# Fitting a minibinder to a hydrophobic helix on a DUF2383 protein

This site on a DUF2383 domain-containing protein poses a problem of mixed chemistry. An exposed helix presents methionines, small aliphatic side chains and a tryptophan, while its neighbours add tyrosines and charged groups. A binder has to cover that uneven, greasy strip without leaving the polar groups buried and unpaired.

The target sequence: MSLETKTNLDESTVSGIQKLIRYNIDSANGFREAAEDIETDSIASLFRDLAVERKDLAAELQTHVQFNGENPVDSGSAMAAVHRAWINVRGMLNGGAAHPILCEAEKGEDYIKAAYEDVLKDTAGSAMNDVLTQQYAKVKAGHDRVRDLRDTVKAS

The starting design, a 93-residue minibinder: MKKLTEEQEKKLREAILSFYENLSPKEAEKLTVPLTEEDDAFFDKVRDEAFEIQLKAAEAWWDGKITEEESKKQKAEAFLKKGLEFIEYLQSQ

A model of the two together, with the target as the first chain:
Amino acid sequence: MSLETKTNLDESTVSGIQKLIRYNIDSANGFREAAEDIETDSIASLFRDLAVERKDLAAELQTHVQFNGENPVDSGSAMAAVHRAWINVRGMLNGGAAHPILCEAEKGEDYIKAAYEDVLKDTAGSAMNDVLTQQYAKVKAGHDRVRDLRDTVKAS
Amino acid sequence: MKKLTEEQEKKLREAILSFYENLSPKEAEKLTVPLTEEDDAFFDKVRDEAFEIQLKAAEAWWDGKITEEESKKQKAEAFLKKGLEFIEYLQSQ
């Protein structure tokens, strides 16, 4: 049984990292687009910060894919239209731009958080564990912040 | 009793059928619909079911298993199917 190094990762570890790159690019694009529709400056500013963070997480993972002689993915999974459609439907039902955007953002971030959990489980003992654990902590914090804002807006 | 008026139902159906129109929430027509917590939970359920299918379609395209056109079709069909299930739910109460 061979052990991974950061420059000789198992194929399954690289595959998991490539999926996380896609999800982080989708998240960055989603936060950036949603920030343009939010009237509350503090929430829009948070979304712009989260977009930058997700772009940076993707870039860090892309570097590790390159260290392994592979071509890193450089585009998401084209889920922006999906998120926009659900934001539109939820907005029509609820009548408020901030709450439906926060609802959809929380769902998308919950999905990405779960993806990190799955990759960490599948790559237990991987040389990438420290990087993925640090990224997971950031993703979870962002998810929890969005959830708390959603709940604050609902309560008013 | 039905949760949506005839006009509200028509507008929501049109939004669901127009999946790839790039409308922001600010541009979408707003409805006043008195949804209960149970109604919201049902919405989340059908949204999550559709989203799983839609993400798999995106991944299949990315993995080279299907074309971009087929992926877009699958995403739109899942949205349509599950959006209509929600309307049927609201109107069957």

All structures and binding effects here are computed, and none has been tested experimentally. Each candidate changes the template, meaning the best binder so far, and its changes carry forward only if it replaces that template.

## Helix 2 and the adjoining loop

The first candidate puts isoleucine in place of Phe43, whose ring lies against the target's Trp86, Val89, Arg90 and Leu93. Predicted binding drops sharply. Isoleucine only grazes Arg90 and Leu93, so a short, branched side chain probably cannot span this patch.

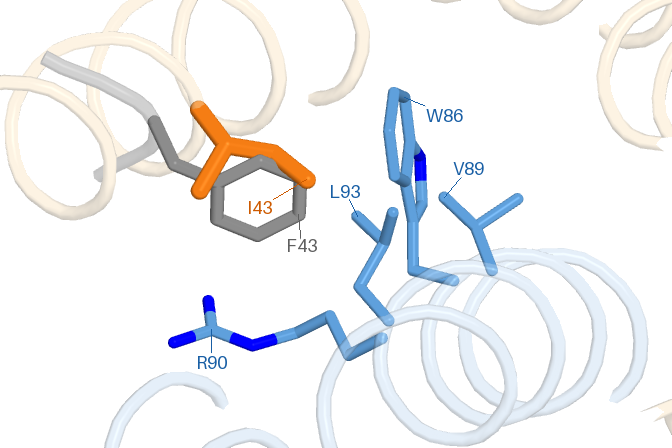
Isoleucine (orange) in place of Phe43 (gray), with target Trp86, Val89, Arg90 and Leu93 in blue. Dashes in these pictures mark polar contacts in a single prediction; some don't hold up in repeat predictions, and the text doesn't count them.

Next come valine in place of Lys30, a loop residue touching target Gly95, and glutamate in place of Trp62, which covers target Arg22, Val73 and Ser75. This variant is predicted to perform worse than the template. Val30 makes only glancing contact, while Glu62 forms a salt bridge with Arg22. The ion pair may not repay the lost aromatic surface, though the two changes are not separated.

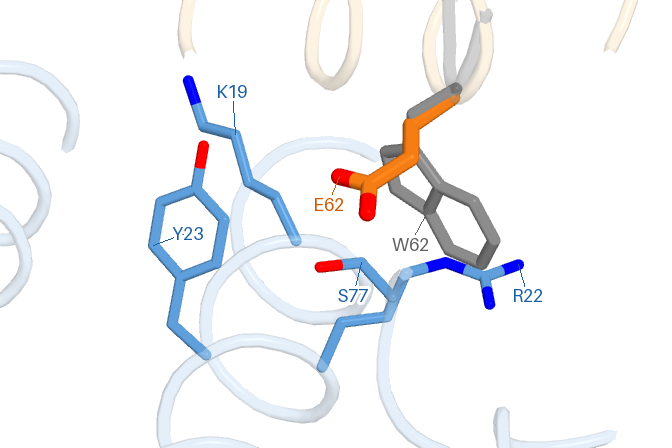
Glutamate in place of Trp62 near target Lys19, Arg22, Tyr23 and Ser77, with the old binder laid onto the new pose.

Leucine in place of Phe51 removes a ring that contacts target Met79, His83 and Tyr111. The binder is expected to bind more tightly, and this becomes the template. Leu51 sits against target His83, Lys107 and Tyr111, and binder Gln54 now reaches Met79. The smaller hydrophobic group plausibly lets helix 2 settle better.

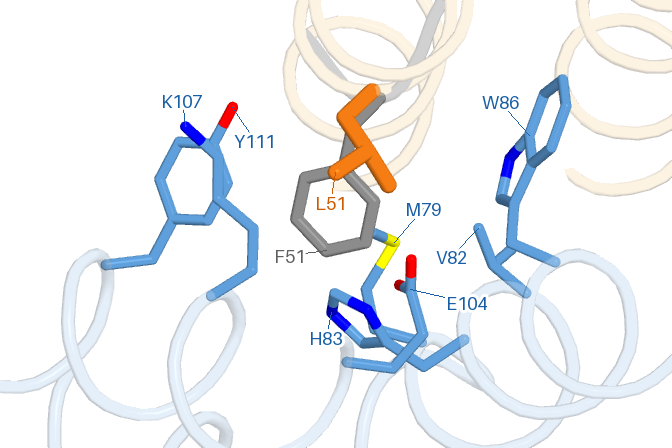
Leucine in place of Phe51, among target Met79, His83, Lys107 and Tyr111.

## Helix 1, the loop and the ends of helix 2

On helix 1, tyrosine in place of Ala15 enlarges a residue that touches target Met92. Modelled binding holds steady. Tyr15 hydrogen-bonds to target Asn88 and lies along Val89 and Met92, yet these extra contacts bring no clear gain, so alanine stays.

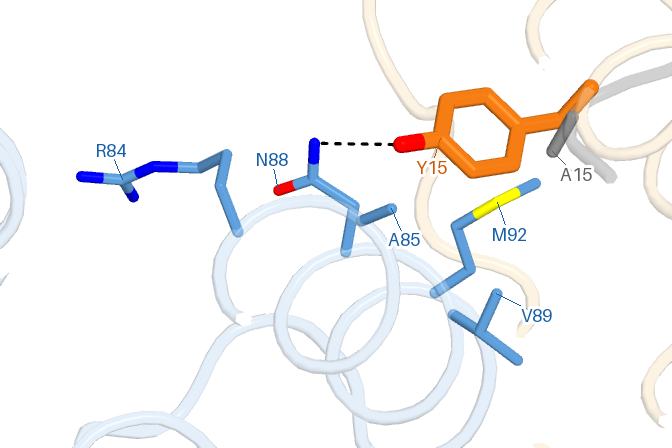
Tyrosine in place of Ala15, beside target Asn88, Val89 and Met92.

Valine in place of Leu31, which meets target Met92 through packing and a backbone hydrogen bond, is paired with tyrosine in place of Phe43, the ring on target Trp86, Val89 and Arg90. The pair performs on par with the template in the model. Val31 keeps the backbone bond and adds one to target Gly95, and Tyr43 hydrogen-bonds to the backbone of Trp86. Keeping a ring at 43 seems to be what counts.

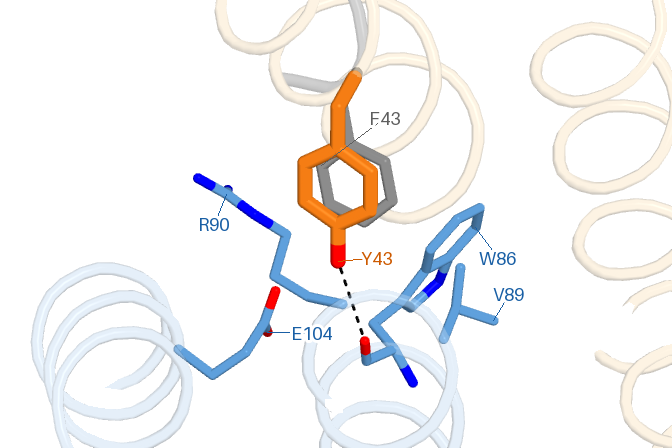
Tyrosine in place of Phe43, with target Trp86, Val89, Arg90 and Glu104.

With glycine in place of Lys30, the side chain resting on target Gly95, the binder is expected to bind just as tightly. Gly30 merely brushes target Met92 and Gly95, suggesting that the lysine contributes little.

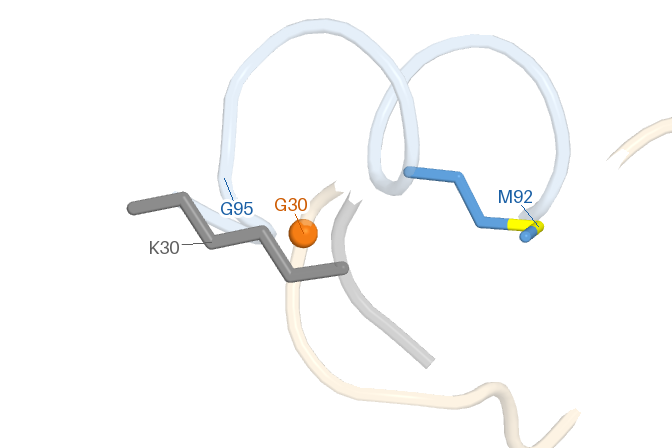
Glycine in place of Lys30, near target Met92 and Gly95.

Tyrosine in place of Trp61 shrinks a ring that leans on target Ser77. Computed binding stays level. Tyr61 only skims target Arg22, so this edge contact is probably dispensable.

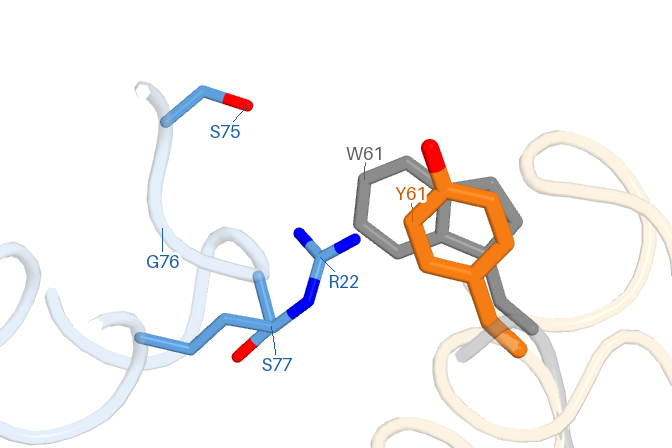
Tyrosine in place of Trp61, near target Arg22, Ser75, Gly76 and Ser77.

Histidine in place of Glu21 alters a helix 1 position with no consistent target contact. The variant is predicted to match the template. Histidine finds no partner either, which likely explains the indifference.

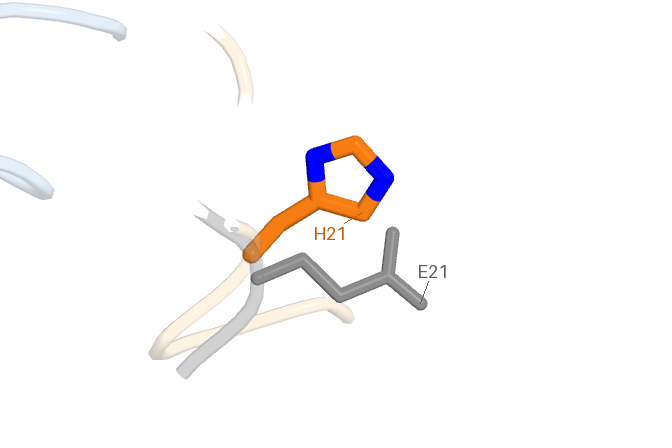
Histidine in place of Glu21, with no target residue close enough to draw.

## The target's Trp86 and its surroundings

One candidate combines glutamate in place of Trp62, which in this template covers target Lys19, Arg22, Tyr23 and Ser77, with tyrosine in place of Phe79, a helix 3 residue on target Ala85, Trp86 and Val89. It is expected to bind less tightly. Tyr79 keeps the old contacts, whereas Glu62 retains only Arg22, with a salt bridge. Both candidates carrying Glu62 lose ground, making it the likely culprit, though it is never tested alone.

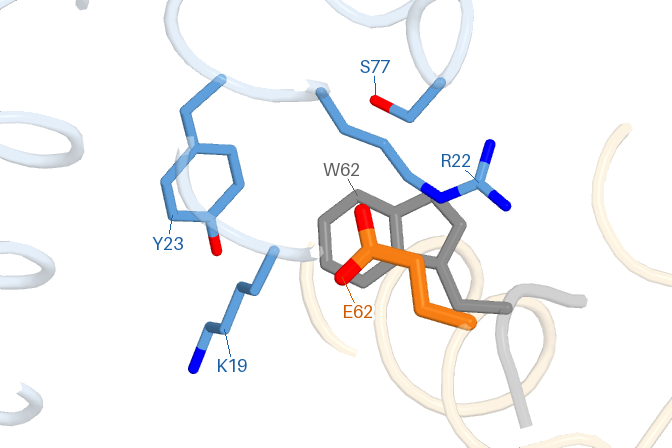
Glutamate in place of Trp62, facing target Lys19, Arg22, Tyr23 and Ser77.

Glutamine in place of Phe19, which touches target Val82 and Ala85, comes with tyrosine in place of Phe43 on the Trp86 patch. Predicted binding is essentially unchanged. Gln19 has no stable target contact, while Tyr43 again bonds to the Trp86 backbone. Binder Tyr20 picks up Ala85, perhaps compensating for the missing ring.

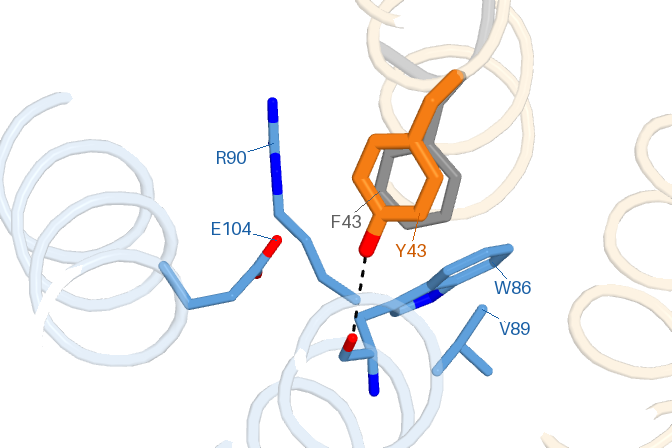
Tyrosine in place of Phe43, beside target Trp86, Val89, Arg90 and Glu104.

Lysine in place of Arg47 changes a residue that lies on target Trp86 and forms a salt bridge with Glu104. In the model, this variant does about as well as the template. Lysine preserves both interactions, so either long, positive side chain appears to serve.

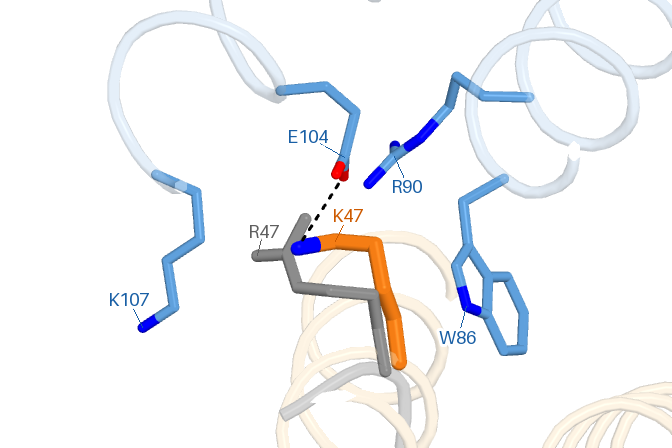
Lysine in place of Arg47, with target Trp86, Arg90, Glu104 and Lys107.

With asparagine in place of Glu21, which has no lasting target partner, the binder is expected to bind equally tightly. Asparagine also stays out of contact, consistent with a position outside the interface.

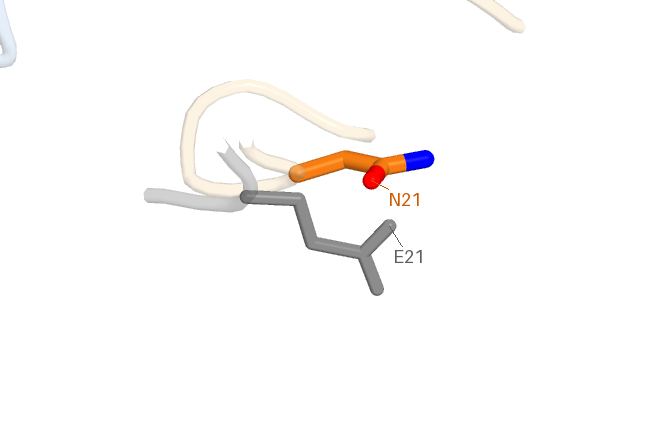
Asparagine in place of Glu21, with no target residue near enough to show.

Valine in place of Phe79 takes away the ring covering target Ala85, Trp86 and Val89. Modelled binding falls. Val79 reaches only Trp86, and is probably too short to fill the space between helix 3 and the target.

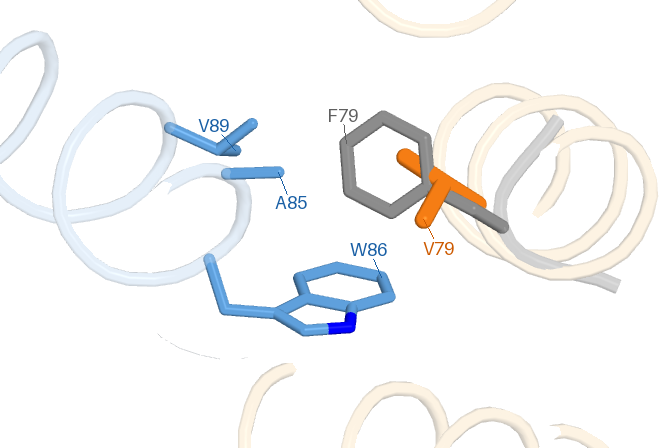
Valine in place of Phe79, opposite target Ala85, Trp86 and Val89.

Leucine in place of Val33, which lightly touches target Leu93, accompanies tyrosine in place of Ala50, which sits against target Trp86. The variant is predicted to perform far worse than the template. No reliable bound structure emerges, so contacts cannot explain the loss. A tyrosine crowding Trp86 is a reasonable guess, but Leu33 may share the blame.

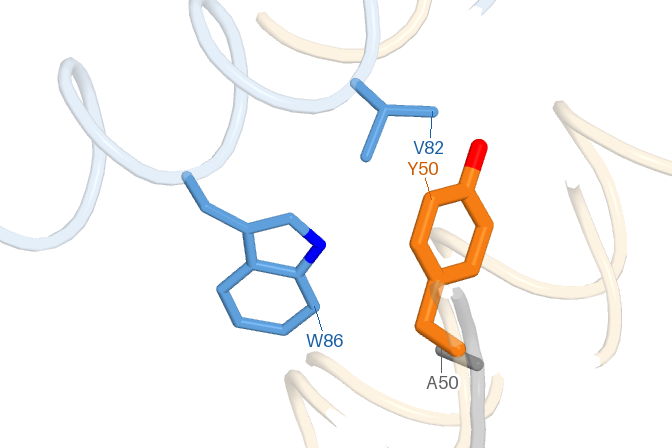
Tyrosine in place of Ala50, with target Val82 and Trp86.

## The patches at the target's Met79 and Asn88

Isoleucine in place of Leu31, the loop's partner for target Met92, is combined with tyrosine in place of Leu55, which contacts target Tyr23 and Tyr111. Tighter binding is expected, and both changes join Leu51 in the template. Ile31 keeps leucine's contacts. Tyr55 keeps both target tyrosines, adds packing against Met79 and hydrogen-bonds to His83. A ring with a polar tip plausibly suits this partly polar pocket, although neither change is isolated.

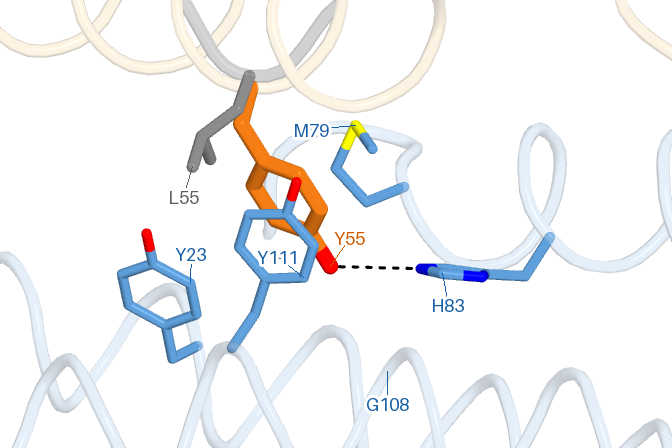
Tyrosine in place of Leu55, among target Tyr23, Met79, His83 and Tyr111.

Phenylalanine in place of Leu23 enlarges a loop residue that just reaches target Ala81. Computed binding holds steady, so leucine stays. Phe23 rests on target Asn88 and bonds to it through the backbone, but a ring may gain little against such a polar partner.

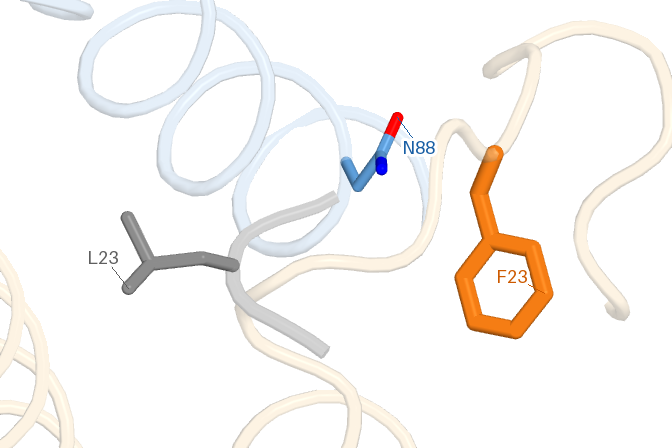
Phenylalanine in place of Leu23 near target Asn88, with the old binder laid onto the new pose.

Tyrosine in place of Ala15, beside target Met92, now comes with methionine in place of Lys75, which lies on target Met79 and Val82 and hydrogen-bonds to the Ser77 backbone. This variant is predicted to outperform the template, and both changes are kept. Tyr15 again engages target Asn88, Val89 and Met92, while Met75 nestles against Ala78, Met79 and Val82. Tyr15 alone is neutral on an earlier template, so removing a charge from this greasy patch may be the main benefit, though the two could act together.

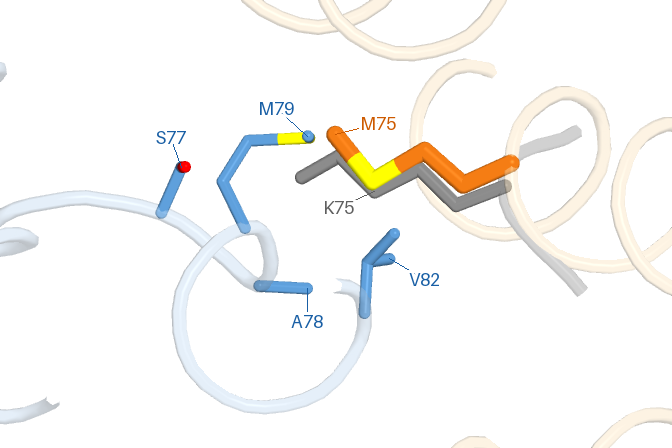
Methionine in place of Lys75, against target Ser77, Ala78, Met79 and Val82.

## The whole interface

The best design overall carries Tyr15, Ile31, Leu51, Tyr55 and Met75. It has a confidently modelled interface and is predicted to bind far better than the start.

Its sequence: MKKLTEEQEKKLREYILSFYENLSPKEAEKITVPLTEEDDAFFDKVRDEALEIQYKAAEAWWDGKITEEESKKQMAEAFLKKGLEFIEYLQSQ

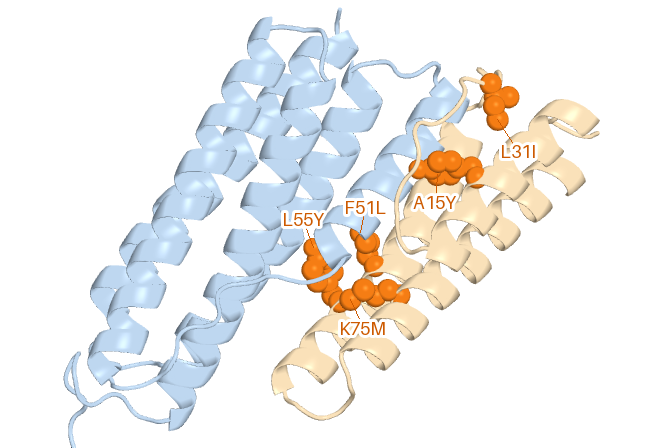
The final complex, with the target pale blue, the binder pale orange and side chains that differ from the start as orange spheres.

The predictions favor aromatic rings at binder positions 43 and 79, covering the target's Trp86 and Val89, and probably tryptophan at 62 over target Arg22. Around target Met79, His83 and Tyr111, they prefer leucine to phenylalanine at 51. Paired changes also support tyrosine at 55 and methionine at 75. Either arginine or lysine at 47 can pair with target Glu104, while position 31 holds target Met92 through its backbone and accepts different aliphatic side chains.

Binder positions 21, 23, 30 and 61 tolerate the changes tried singly. The predictions argue against short, branched residues at 43 or 79 and, less certainly, against glutamate at 62 or a bulky ring at 50, where alanine already meets the target's Trp86.